# A minibinder against a cupin domain-containing protein

The target, a cupin domain-containing protein: MPASPGRCQVVDFATIPGVPCPCGLARRAFSDVDEFPGTIHVTEISATAQRHYHRRLTETYYILECAPHATIQLDDEEVSLRPGVCVVIPPGVRHRAVGKMKVLIVVFPKFDPEDEWFD

The starting minibinder: GKLLIQNFDPDNDEYYKALKEILGDEYKAGEMTLKQFDELGEKYKKAGYKVTRFPYKLKMTLYDFDKKKDIEATSNWIALLVEPQ

The predicted pose of the binder on its target:
């Protein structure tokens, strides 16, 4: 009989193994939780992030921490960042994080490494 | 646009060693295994796409917000560039 952990899923991100990404280091939760339609990430972004877009995914960035002068480029605009800034990035929007930051990213539907597109 | 699928390659990797120093045993080597990565490339080839596989290097910076310290290293990557034929 499978274990029933109750109605809620609880994760401590400190226990999630980091995975290198081209932008830095990502910790991803809920990839295998079917009742949650997306994934939640805590990502540490370096200055090497690449400009890209998604064809299916919507990403929401909430800035947890950032270095001075950190920005995010969104199509033809550049937005100054500080802790607490929140950005919703729909499919098709070209985006690039600039500067060092720690970001909570909510992704719908679930993260897919096959949905990274470049001009 | 161009579809680019990227995977970290930890062999003899300065950045991987730096991550291990910071994270200990609490990290993954990449999004998928090299076997899974190559199988994905074959899947796209069978579906009629042109698939180009190539290695590349990035100079990476990891900022430890707790220690306020930059860790800089070269990381090894592999990519699949997927294009219509």
């Amino acid at each position: 009989m499978p274990a029933s952990p109750g109605r809620c899923q609880v994760v401590d991100f400190a226990t999630i193994p980091g995975v290198p990404c081209p932008c830095g280091l990502a910790r991803r939760a809920f990839s295998d939780v079917d009742e949650f339609p997306g994934t939640i990430h805590v990502t540490e972004i370096s200055a090497t992030a690449q400009r890209h877009y998604h064809r299916r995914l919507t990403e929401t960035y909430y800035i947890l921490e950032c270095a001075p002068h950190a920005t995010i480029q969104l199509d033809d605009e550049e937005v100054s960042l500080r802790p607490g800034v929140c950005v919703v990035i729909p499919p098709g929007v070209r985006h690039r994080a600039v500067g060092k930051m720690k970001v909570l990213i909510v992704v719908f539907p679930k993260f897919d490494p096959e949905d990274e597109w470049f001009d | 646009g161009k579809l680019l699928i990227q995977n970290f390659d930890p062999d003899n990797d300065e950045y991987y060693k730096a991550l291990k120093e910071i994270l200990g045993d609490e990290y993954k080597a990449g999004e998928m295994t090299l076997k899974q990565f190559d199988e994905l490339g074959e899947k796209y080839k069978k579906a009629g796409y042109k698939v180009t596989r190539f290695p590349y290097k990035l100079k990476m910076t990891l900022y430890d917000f707790d220690k306020k310290k930059d860790i800089e290293a070269t990381s090894n990557w592999i990519a699949l560039l997927v294009e219509p034929q």

Every structure and every effect on binding described here was predicted by computation, not measured.

## The binder near the target's P20–P22 loop

The first variant carried Q6->R in binder strand 1, where the glutamine lay against target P22. When it came to this mutation, predicted binding got better, and the variant became the baseline, the design on which further mutations were made. R6 still touched P22, but it also hydrogen-bonded to target Q50 and formed a salt bridge with target E116. Arginine's reach and positive charge probably explained the gain.

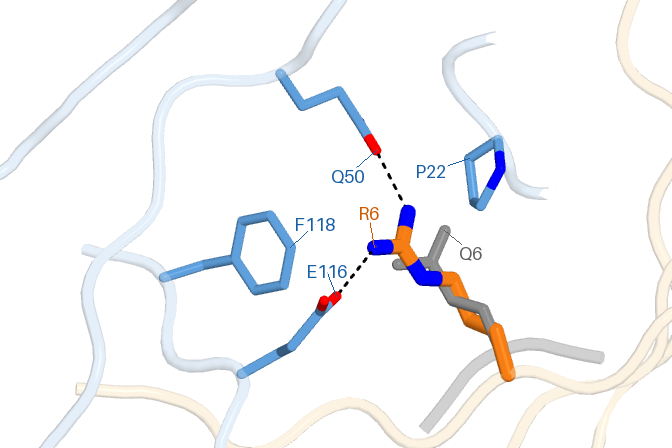
Binder Q6->R, with the old side chain in gray, the new one in orange, and target P22, Q50, E116 and F118 in blue. Dashes in these pictures mark polar contacts in a single prediction; the text counts only contacts that most of the models share.

A29->L and M32->Q changed binder loop residues that only grazed target P20 and P113, respectively. Placed in the baseline, the pair shifted predicted binding unfavorably and was dropped. Neither new residue held a steady contact, binder I5 left target E114, and binder E31 lost its salt bridge to target R28. Either mutation may have unsettled the loop.

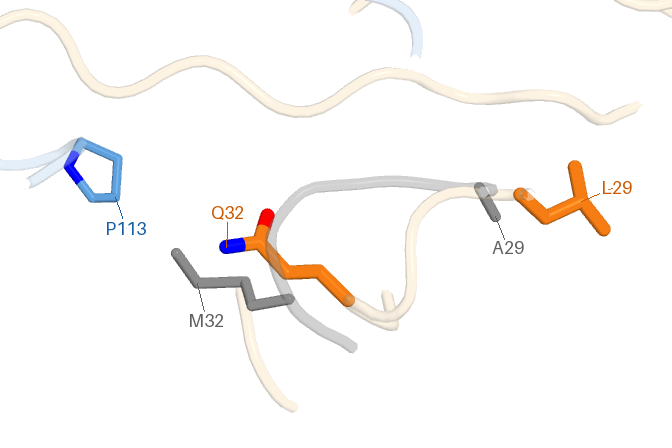
Binder A29->L and M32->Q, with target P113.

F8->H replaced a strand 1 ring that rested on target P20. Predicted binding by this variant surpassed that of the baseline, so H8 was kept. Histidine, also flat but more polar, rested on the same proline, and the contacts did not explain the improvement.

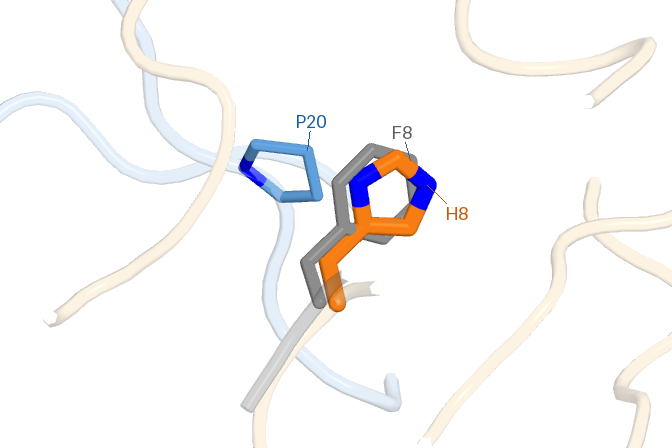
Binder F8->H beside target P20.

## Binder helix 1, strand 2 and their surroundings

Y15->F and M60->R came together. Binder Y15, in helix 1, touched target P20 and hydrogen-bonded to the backbone of target G24, while binder M60, in strand 2, lay against target G24 and A47. For this pair, modelled binding got worse, and the baseline stood. F15 kept only the P20 contact, and R60 hydrogen-bonded to the backbone of target C21 and G24. The cost could have come from losing either the hydroxyl or methionine's nonpolar packing.

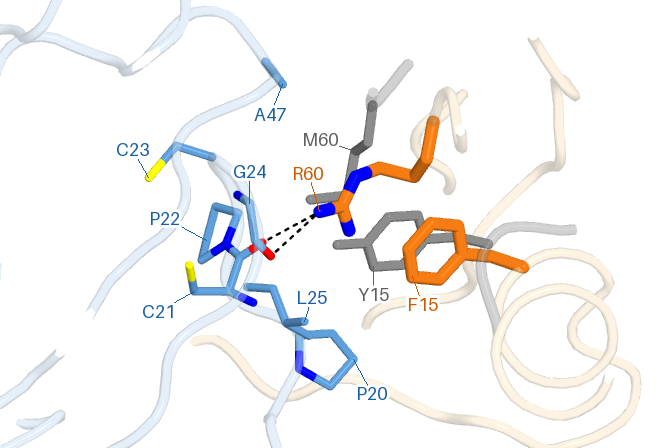
Binder Y15->F and M60->R, with target P20 through L25 and A47.

L58->K put a charge where a strand 2 leucine met target P22. Introduced into the baseline, it moved computed binding in an unfavorable direction and was not kept. K58 hydrogen-bonded to the backbone of target P22 and T48. Those bonds probably did not repay the lost packing and the cost of stripping water from a charged group.

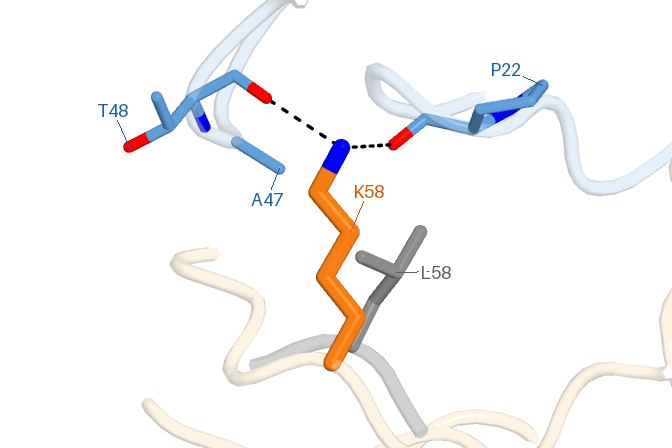
Binder L58->K, with target P22, A47 and T48.

D11->T, in a binder loop, and Y16->D, in helix 1, altered residues with no lasting target contact. The variant's predicted binding exceeded the baseline's, and both mutations were carried forward. Neither new residue settled on the target, but contacts moved elsewhere. Binder L23 met target L25, binder E26 regained a backbone hydrogen bond with target G18, binder Y27 moved from G18 to target P20, and binder M60 left target G24. The benefit seemed indirect and could not be assigned to either mutation.

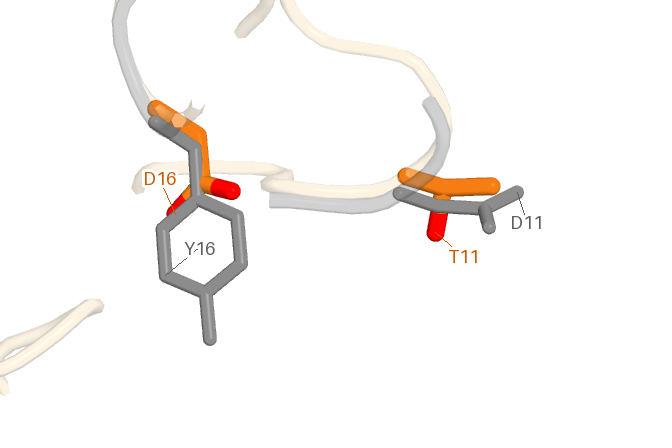
Binder D11->T and Y16->D, with no target residue near enough to draw.

Y44->L was paired with W77->F. Binder Y44, in helix 2, touched and hydrogen-bonded to target E114, and binder W77, in strand 3, covered target P20, C21 and P22. With these mutations, predicted binding got far worse, and both were discarded. The binder could not be placed reliably, leaving no new contacts to read. A smaller ring may have covered the prolines poorly, and leucine's side chain could not hydrogen-bond, but these effects were not separable.

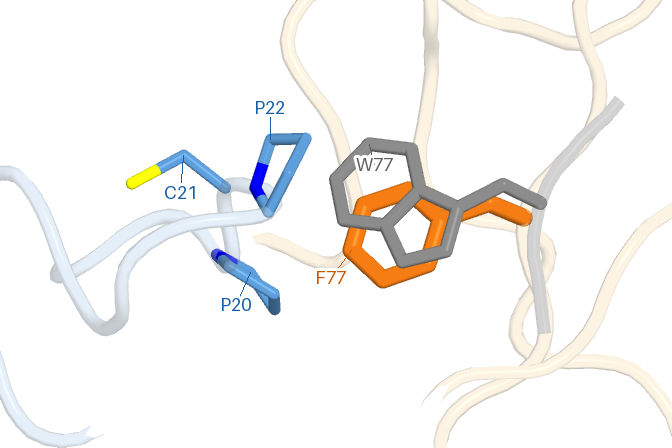
Binder W77->F, with target P20, C21 and P22.

Y15->F was then tried alone, removing the hydroxyl that bonded to target G24 from the ring that touched target P20. Placed in the baseline, it left predicted binding about where it was and was not adopted. F15 stayed on P20, binder M60 moved from target P22 to G24, and binder L62 left target E44. The hydroxyl appeared dispensable, which pointed to M60->R as the liability in the earlier pair, although the baseline had since changed.

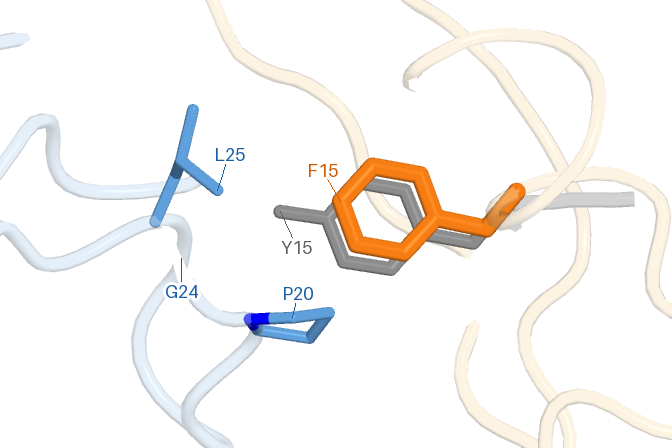
Binder Y15->F, with target P20, G24 and L25.

G1->M and L62->F changed the binder's first residue, which brushed target Y53, R55, W117 and F118, and a strand 2 leucine lying on target E44 and S46. Modelled binding by this variant trailed the baseline's by a wide margin, so it was set aside. M1 still only skimmed the target, and F62 touched target L25 and E44. Binder L19 lost L25, and hydrogen bonds from binder Y15 to target G24 and binder K59 to target T48 disappeared. The larger ring may have crowded its neighbors, though M1 could also have contributed.

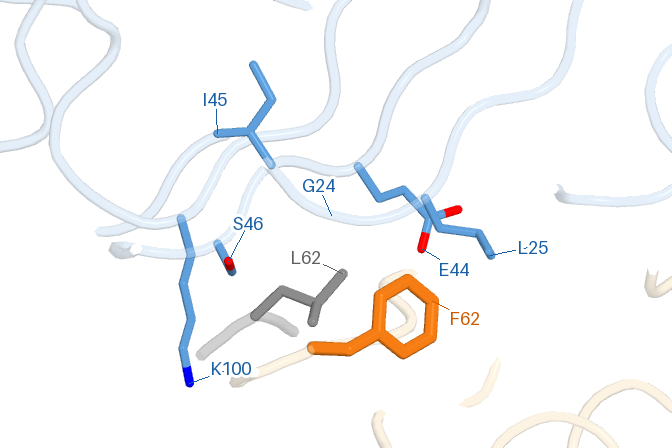
Binder L62->F, with target G24, L25, E44, I45, S46 and K100.

L58->I and M60->H replaced strand 2 residues that both leaned on target P22. When it came to this pair, computed binding got worse, and neither was retained. I58 stayed on P22, whereas H60 instead touched target S46 and A47 and hydrogen-bonded to S46. Among other shifts, binder Y27 gained target L25, binder R6 left target F118, and binder K59 lost its bond to target T48. As with arginine, a polar residue seemed a poor substitute for M60, but neither substitution was tested alone.

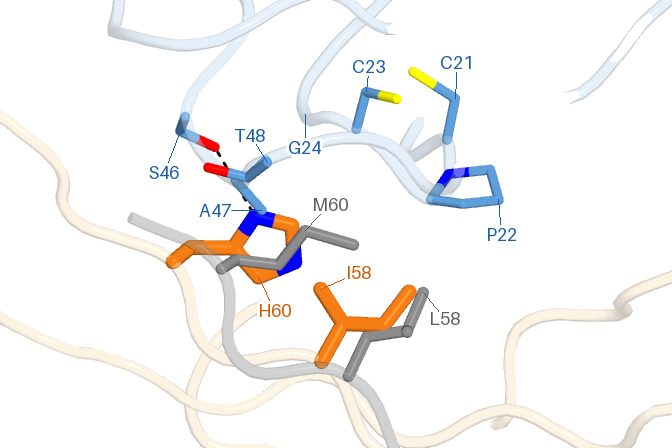
Binder L58->I and M60->H, with target C21 through G24 and S46 through T48.

## Binder helix 2 and the loop after strand 2

Y44->K exchanged the binder tyrosine that touched and hydrogen-bonded to target E114. In the baseline, it left expected binding essentially unchanged, so Y44 stayed. K44 formed a salt bridge with E114, which plausibly made up for the lost ring and hydroxyl. Unlike the leucine tried earlier, lysine still offered the carboxylate a polar partner.

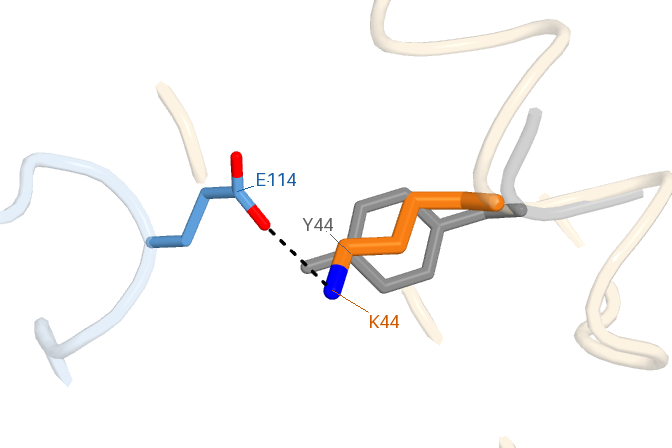
Binder Y44->K beside target E114.

F65->N removed a binder loop ring that nestled among target E65, C66, K100, M101 and K102. Predicted binding by the variant fell behind the baseline's, and the phenylalanine was retained. N65 found no stable partner, binder L23 left target L25, and the backbones of binder K59 and T61 lost their bonds to target T48 and A47, respectively. The large nonpolar ring probably anchored this loop and helped hold strand 2 in place.

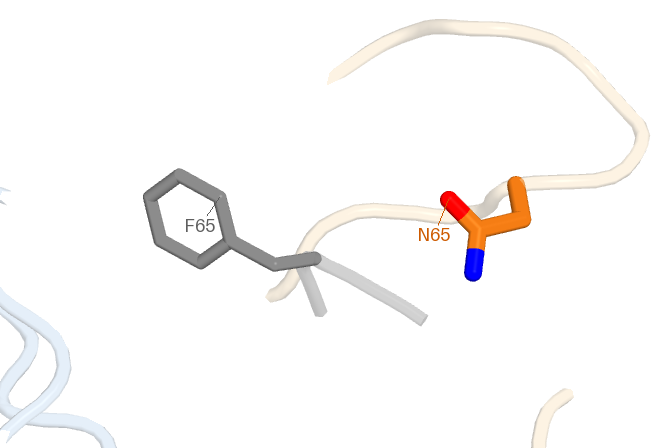
Binder F65->N, with the old binder overlaid on the new pose and no target residue near enough to draw.

## Binder strand 1 and the helix and loop that follow

R6->Y replaced the binder arginine that touched target P22 and F118, hydrogen-bonded to target Q50 and paired with target E116. Here predicted binding got far worse, and R6 remained. Y6 preserved the P22 and Q50 contacts but lost F118 and the salt bridge. Binder M60 and T61 also lost their hold on target P22 and A47, respectively, although gains elsewhere included a salt bridge from binder E26 to target R27. Since both glutamine and tyrosine fared worse than arginine, the charge pairing with E116 was the likeliest explanation.

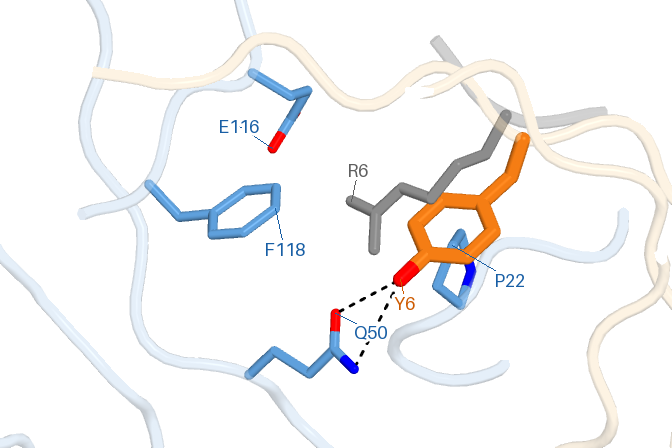
Binder R6->Y, with target P22, Q50, E116 and F118.

I5->K and Y15->N changed a strand 1 isoleucine lying against target E114 and the helix 1 tyrosine that met target P20 and G24. Placed in the baseline, they shifted modelled binding sharply for the worse and were rejected. No trustworthy arrangement of the complex emerged. Unlike phenylalanine, asparagine gave up the ring on P20, and lysine may have disrupted nonpolar packing around strand 1. Either could have been responsible.

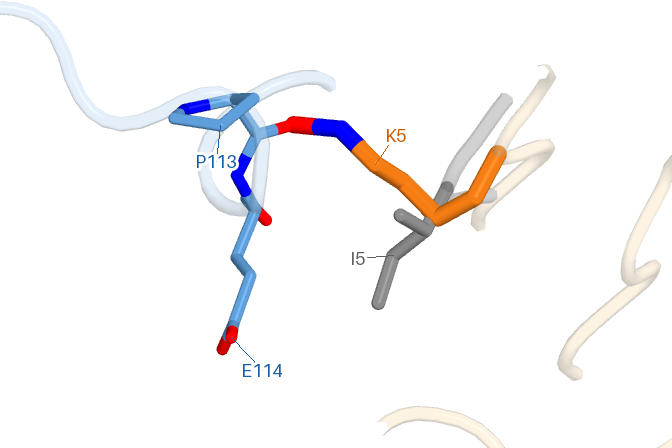
Binder I5->K, with target P113 and E114.

E26->T altered a binder loop residue whose backbone hydrogen-bonded to that of target G18. Predicted binding by this variant resembled that of the baseline, which was left as it was. T26 made the same bond, presumably because a main-chain contact depended little on the side chain.

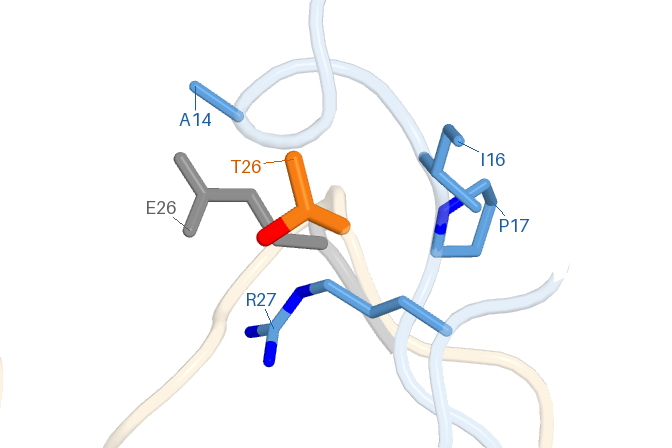
Binder E26->T, with target A14, I16, P17 and R27.

L3->I reshaped a strand 1 side chain that sat against target E114 and W117. With this mutation, computed binding got far worse, and L3 was kept. I3 touched only W117, and neighboring binder L4 lost its backbone hydrogen bond with target E116. Binder M60 also slid from target P22 to G24, and binder T61 stopped packing against target A47. Isoleucine branches closer to the backbone, which may have disturbed the pairing of binder and target strands.

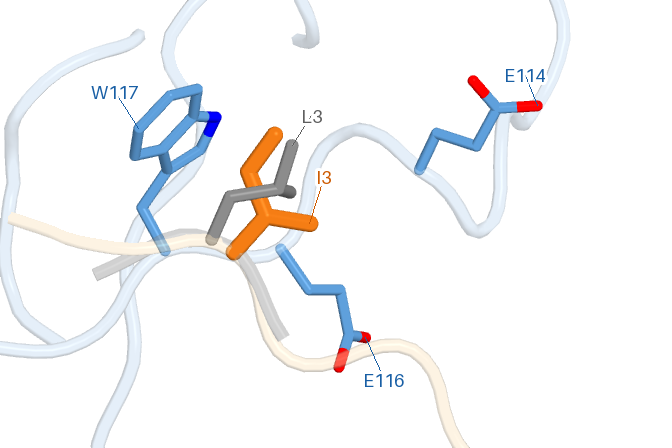
Binder L3->I, with target E114, E116 and W117.

## The whole interface

The best design combined Q6->R, F8->H, D11->T and Y16->D. Its interface was modelled with confidence, and its predicted binding was far better than that of the start.

Its sequence: GKLLIRNHDPTNDEYDKALKEILGDEYKAGEMTLKQFDELGEKYKKAGYKVTRFPYKLKMTLYDFDKKKDIEATSNWIALLVEPQ

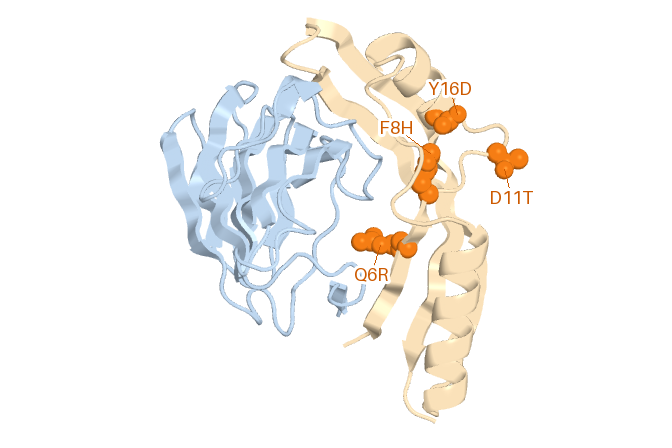
The final complex, with the target in pale blue, the binder in pale orange and the side chains that differ from the start as orange spheres.

The predictions favored a binder whose strand 1 paired with target E116–F118, with leucine at position 3 and arginine at position 6 to meet E116. Around target P20–P22, they favored histidine at binder position 8, leucine at 58 and an aromatic ring at 15, with or without a hydroxyl. Binder position 65 did better with a large nonpolar ring against target K100–K102, while position 44 accepted tyrosine or lysine as a partner for target E114. Binder I5, M60, L62 and W77 also looked worth keeping, though that evidence came only from paired mutations.

The predictions disfavored isoleucine at binder position 3, losing the charge at 6, and trading nonpolar packing for polar groups at 58, 65 and probably 60, even where new hydrogen bonds formed.